Designing an antibody Fv against bacterial ferrous iron transport protein A

Target, ferrous iron transport protein A: MASAQDLLNRHPSLNHLESRKVSSHVQRPDGEWVRHTLMLEGLDVPFVFRRQKPYRSLIGARVNLTYYRQTEEVAGIEFESMKVVRIKRA

Starting Fv, numbered sequentially along each chain: VH: QVQLVQSGAEVKKPGASVKVSCKAFGYTFTKYNIHWVRQAPGQGLEWVGWINPKSGYTNYAQKFQGRVTMTRDTSISTAYMELSRLRSDDTAVYYCARLTSSSPTSGIWGQGTMVTVSS VL: DIQMTQSPSSVSASVGDRVTIACRASESVEDDLNWYQQRPGKAPQLLIYAADKLQSGVPSRFSGSGSGTDFTLTINSLQPEDFATYYCQQAYEEIPTFGGGTKLEIK

All structures and outcomes here are computed predictions, not laboratory measurements.

Problem. VH S102 in CDR-H3 hydrogen-bonds to target Q52, and VL E27 in CDR-L1 forms a salt bridge with target R86. What does VH S102->G / VL E27->D do?

Solution. The design ranks about the same, so the starting Fv remains the baseline. VH G102 loses steady contact and VL Y92 loses its hydrogen bond to target Y55, while VL D27 pairs with target R86 and K88. Gains and losses may cancel.

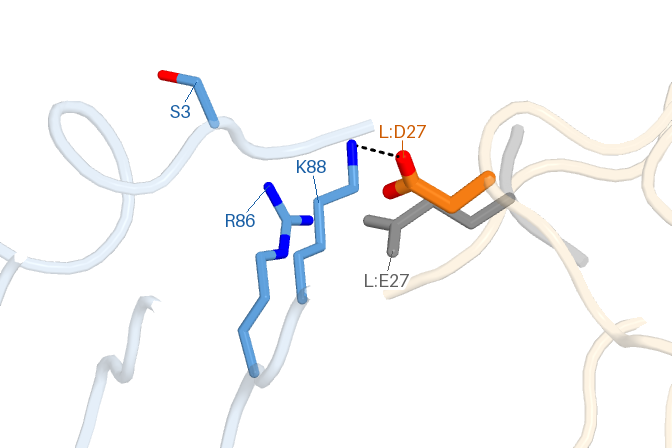
VL E27->D beside target R86 and K88, with the old side chain gray, the new one orange and target residues blue. Only one of the repeated predictions is pictured each time, with dashes for its possible hydrogen bonds; the description keeps to bonds found in a majority of the models.

Problem. VL E94 in CDR-L3 lies against target W33 and forms salt bridges with target R50 and K83. How does VH S102->Y / VL E94->I fare, which also replaces the serine bonded to target Q52?

Solution. It ranks worse and is dropped. The model cannot place the Fv reliably. Isoleucine cannot pair with positive charges, a plausible cause, though the bulky tyrosine may contribute.

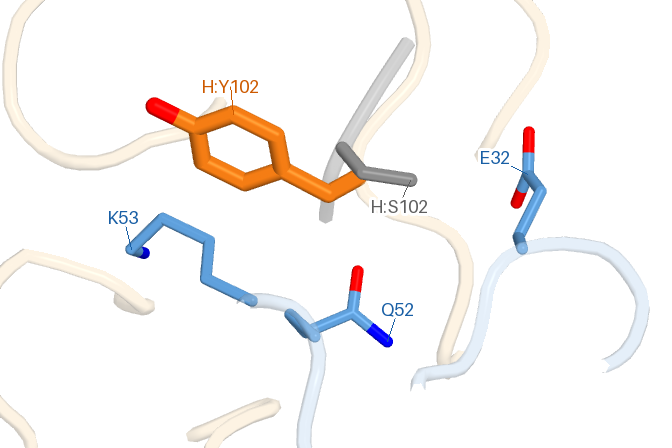
VH S102->Y, overlaid on the earlier pose, near target E32, Q52 and K53.

Problem. In CDR-L3, VL Y92 rests on target R51 and hydrogen-bonds to target Y55, while VL E93 grazes target W33, R51 and V85. What follows from VL Y92->F / VL E93->T?

Solution. A predicted gain makes this the baseline. VL F92 still rests on target R51, and VL E30 now packs against and hydrogen-bonds to target Y55. Removing the hydroxyl may make room for that glutamate, but neither replacement is tested alone.

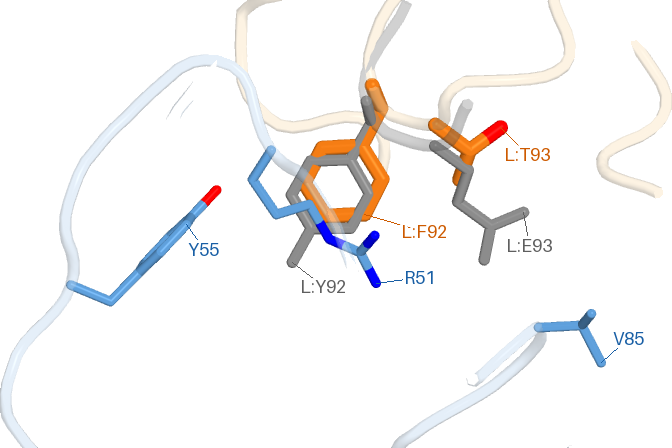
VL Y92->F / VL E93->T with target R51, Y55 and V85.

Problem. VH S101 in CDR-H3 brushes target Q52, and VL F92 sits against target R51. What happens with VH S101->R / VL F92->D?

Solution. The predicted loss is large, and the baseline stays. No dependable complex emerges. Aspartate gives up the aromatic surface, and arginine brings bulk and positive charge near target K53, so either could be responsible.

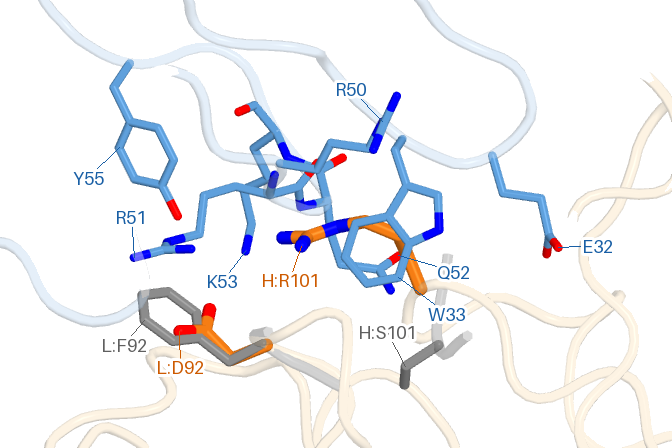
VH S101->R / VL F92->D, overlaid on the earlier pose, around target R51, Q52 and K53.

Problem. VH K31 in CDR-H1 skims target G31 and E32, and VL D31 in CDR-L1 pairs with target K53. How does VH K31->R / VL D31->N compare?

Solution. It ranks about level and is not kept. VH R31 makes a backbone-to-backbone hydrogen bond with target E32, and VL N31 hydrogen-bonds to target K53. A neutral polar group may suffice here because other VL acids lie near that lysine.

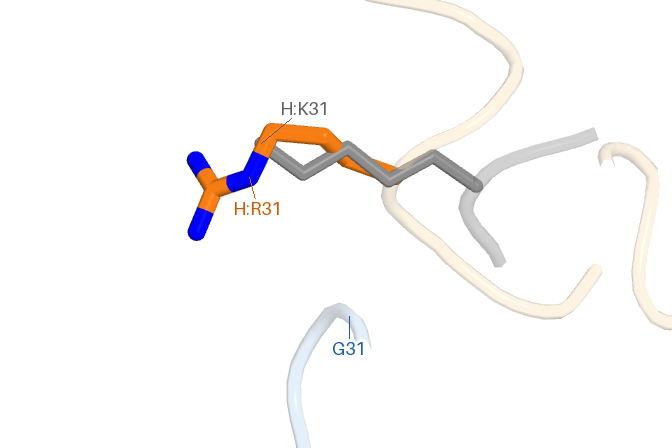
VH K31->R next to target G31.

Problem. VL T93 lightly touches target W33 and R51, and VL E94 bridges target R50 and K83. What comes of shortening both with VL T93->S / VL E94->D?

Solution. By the model, this design is less likely to bind, and it is set aside. VL D94 keeps both salt bridges and VL S93 stays peripheral. VL D32 stops packing against target Q52, but contacts appear elsewhere, so the contacts do not clearly explain the loss.

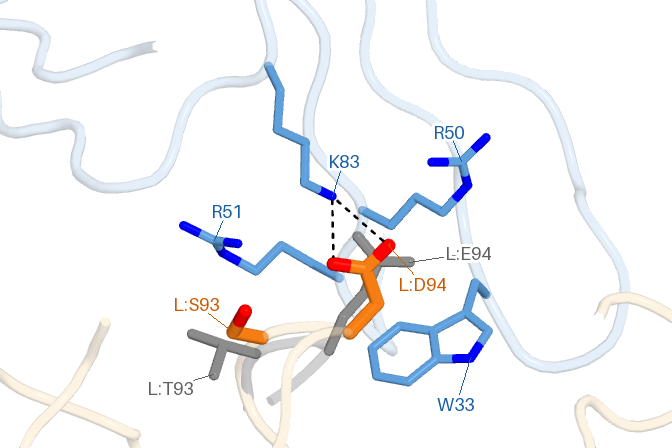
VL T93->S / VL E94->D with target W33, R50, R51 and K83.

Problem. VH R98 in CDR-H3 has no lasting target contact in this baseline, while VL D32 in CDR-L1 lies against target Q52 and pairs with target K53. What does VH R98->K / VL D32->V yield?

Solution. It ranks far worse, leaving the baseline in place. Its position on the target is uncertain. Valine cannot form the salt bridge, though the arginine might also matter by supporting its own loop.

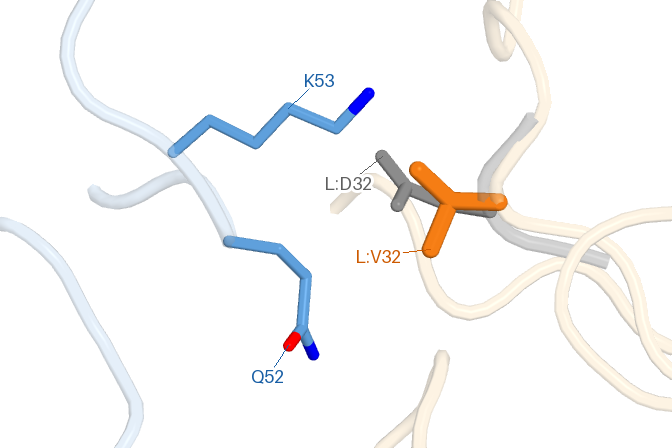
VL D32->V beside target Q52 and K53.

Problem. VH N33 in CDR-H1 just reaches target E32 and W33, and VL A91 in CDR-L3 has a backbone hydrogen bond with target Q52. How does VH N33->Y / VL A91->L perform?

Solution. The modelled interface improves, and both replacements enter the baseline. VH Y33 packs against target D30, E32, W33 and R50, hydrogen-bonding to all but the tryptophan. VL L91 lies against target W33 and Q52. Both larger side chains probably fill unused space, though their contributions cannot be separated.

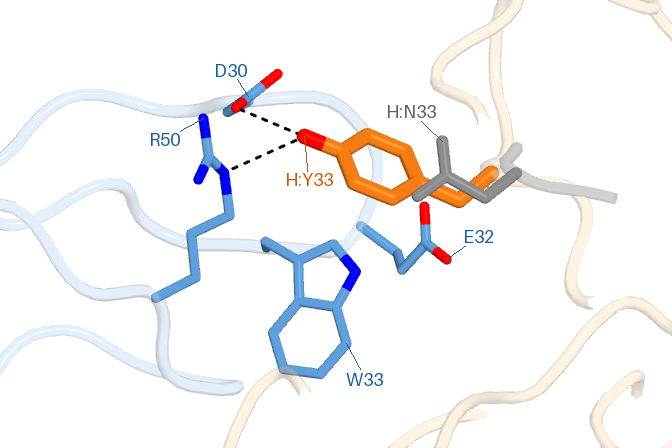
VH N33->Y among target D30, E32, W33 and R50.

Problem. VH Y33 now contacts target D30, E32, W33 and R50, while VH S102 only grazes target Q52. What is the effect of VH Y33->P / VH S102->Y?

Solution. A large predicted loss rules it out. The model settles on no trustworthy arrangement. Proline removes the aromatic ring and may distort the backbone, but VH Y102 also appears in an earlier losing design and may share the blame.

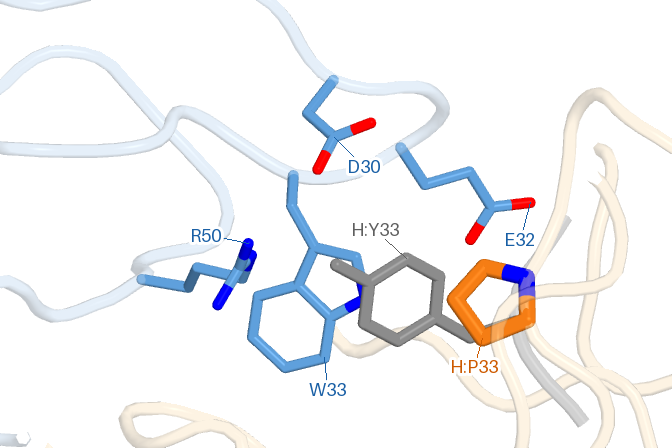
VH Y33->P with target D30, E32, W33 and R50.

Problem. VL I95 in CDR-L3 makes no persistent contact with the target. What does VL I95->L do alone?

Solution. The design ranks better and becomes the baseline. VL L95 has no persistent contact either. Elsewhere, VH Y57 gains packing against target R50 and a hydrogen bond to target K83, while VL L91 leaves target W33. The effect seems indirect, perhaps a shift in how the loops sit together.

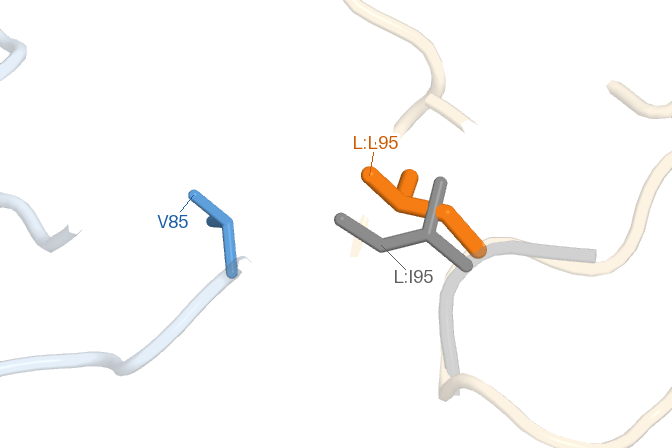
VL I95->L and target V85.

Problem. VH Y33 packs against target D30 and W33 and hydrogen-bonds to target D30 and R50, while VL L91 rests on target Q52. Where does VH Y33->F / VL L91->M rank?

Solution. The prediction hardly moves, so the baseline stands. VH F33 loses those hydrogen bonds but keeps its packing and its backbone bond to target E32. VL M91 touches target W33 and Q52. The ring may matter more than its hydroxyl, unless methionine compensates.

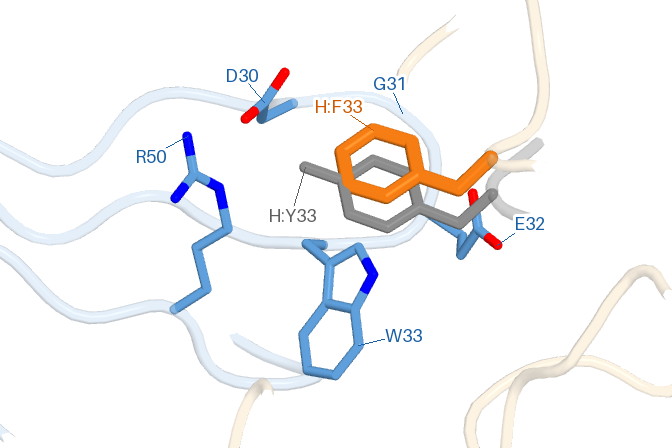
VH Y33->F near target D30, G31, E32, W33 and R50.

Problem. VL E94 lies against target W33, pairs with target R50 and K83, and hydrogen-bonds to that arginine's backbone. What results from VL E94->W?

Solution. The Fv is far less likely to bind, by the model, and the replacement is discarded. No convincing placement is found. Tryptophan removes the charge and adds bulk. Together with the isoleucine and aspartate designs, this suggests a site suited to both the charge and the length of glutamate.

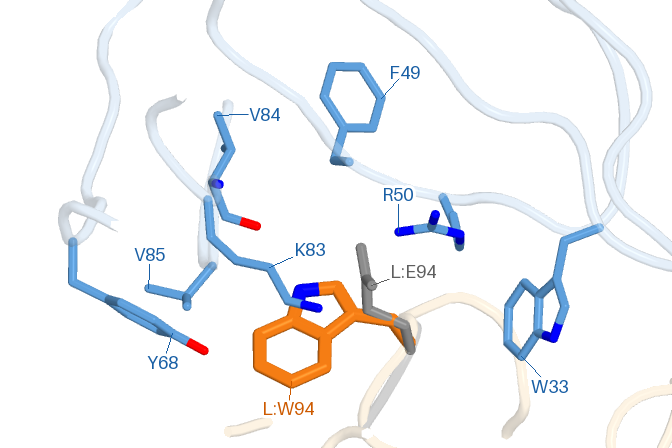
VL E94->W, overlaid on the earlier pose, by target W33, R50 and K83.

Problem. VH T100 in CDR-H3 sits against target E32 and hydrogen-bonds to target Q52, while VL T93 brushes target W33, R50 and R51. What about VH T100->Q / VL T93->I?

Solution. The modelled interface deteriorates sharply, and neither replacement is kept. VH Q100 only grazes its former partners, VL I93 makes glancing contacts, and VH Y33 and VH Y57 each lose interactions. Glutamine may be too long for this site, although isoleucine could also disturb the fit.

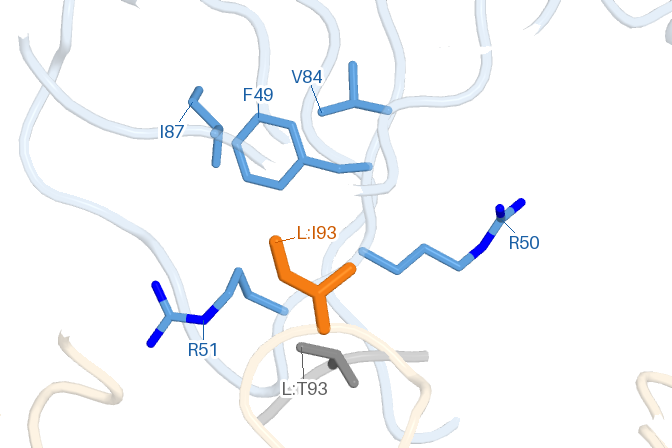
VL T93->I with target F49, R50, R51, V84 and I87.

Problem. VH Y57 in CDR-H2 packs against target R50 and E72 and hydrogen-bonds to target Q70 and K83. VH T100 contacts target E32 and Q52. How does VH Y57->G / VH T100->S fare?

Solution. It roughly ties with the baseline, which is retained. VH S100 preserves the threonine's contacts, while VH G57 holds none of the tyrosine's. Those interactions may contribute little, or the serine may offset their loss.

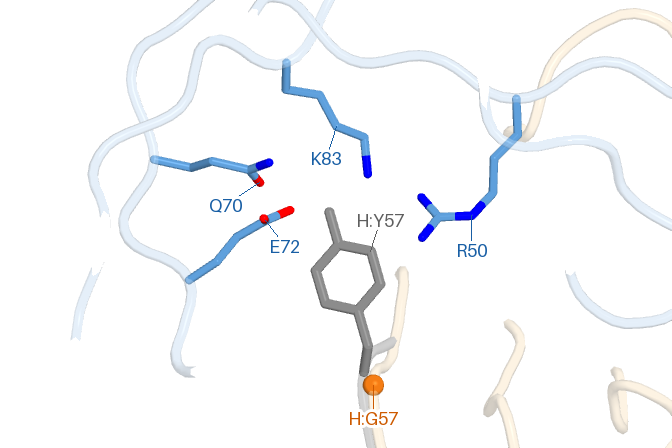
VH Y57->G beside target R50, Q70, E72 and K83.

Problem. VL E30 in CDR-L1 pairs with target K53, and both packs against and hydrogen-bonds to target Y55. What does VL E30->W bring?

Solution. This is a large predicted loss, so glutamate stays. VL W30 still lies against target Y55 but makes neither polar bond, and VH Y33 loses its hydrogen bonds to target D30 and R50. Packing apparently cannot replace the acid, and the bulk may shift the whole Fv.

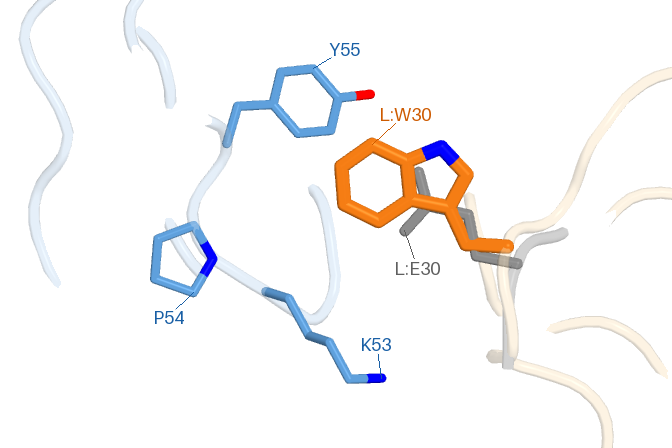
VL E30->W next to target K53, P54 and Y55.

Problem. VL D32 rests on target Q52 and pairs with target K53, while VL T93 skims target W33, R50 and R51. How does VL D32->I / VL T93->Y compare?

Solution. It ranks worse and is not adopted. VL I32 keeps the packing without the salt bridge, VL Y93 lies against target R51, and VH Y33 loses hydrogen bonds. As with valine at VL position 32, the missing charge is a likely but unisolated cause.

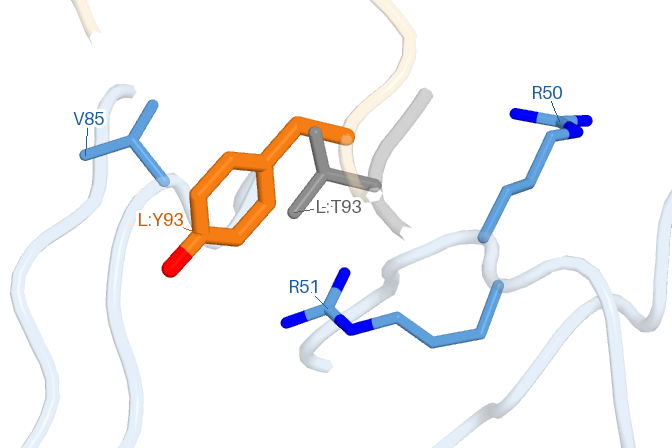
VL T93->Y with target R50, R51 and V85.

The best design overall carries VH N33->Y / VL A91->L / VL Y92->F / VL E93->T / VL I95->L. It ranks far better than the start, and its interface is predicted with confidence.

Final Fv: VH: QVQLVQSGAEVKKPGASVKVSCKAFGYTFTKYYIHWVRQAPGQGLEWVGWINPKSGYTNYAQKFQGRVTMTRDTSISTAYMELSRLRSDDTAVYYCARLTSSSPTSGIWGQGTMVTVSS VL: DIQMTQSPSSVSASVGDRVTIACRASESVEDDLNWYQQRPGKAPQLLIYAADKLQSGVPSRFSGSGSGTDFTLTINSLQPEDFATYYCQQLFTELPTFGGGTKLEIK

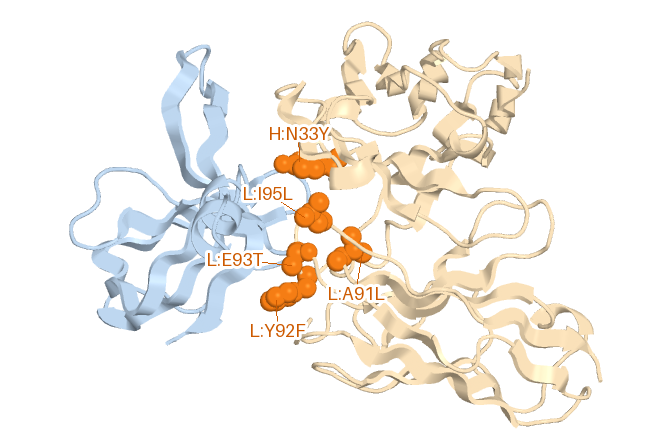
The whole final complex, with the target pale blue, the binder pale orange and side chains that differ from the start as orange spheres.

The predictions favor VL acids facing the target's basic residues. The clearest cases are VL E94 against target R50 and K83, and VL E30 against target K53 and Y55. VL D32 probably belongs with them, whereas VL position 31 appears to accept asparagine and VL position 27 either acid.

Around these charges, they favor an aromatic ring at VH position 33 against target D30 and W33, phenylalanine at VL position 92 against target R51, and leucine or methionine at VL position 91 against target Q52. A small hydroxyl residue suits VH position 100, and leucine at VL position 95 seems to help indirectly.

They disfavor hydrophobic replacements for the acids at VL positions 30, 32 and 94. On the weaker evidence of paired replacements, they also argue against large side chains at VH positions 100 to 102, proline at VH position 33, and aspartate at VL positions 92 and 94.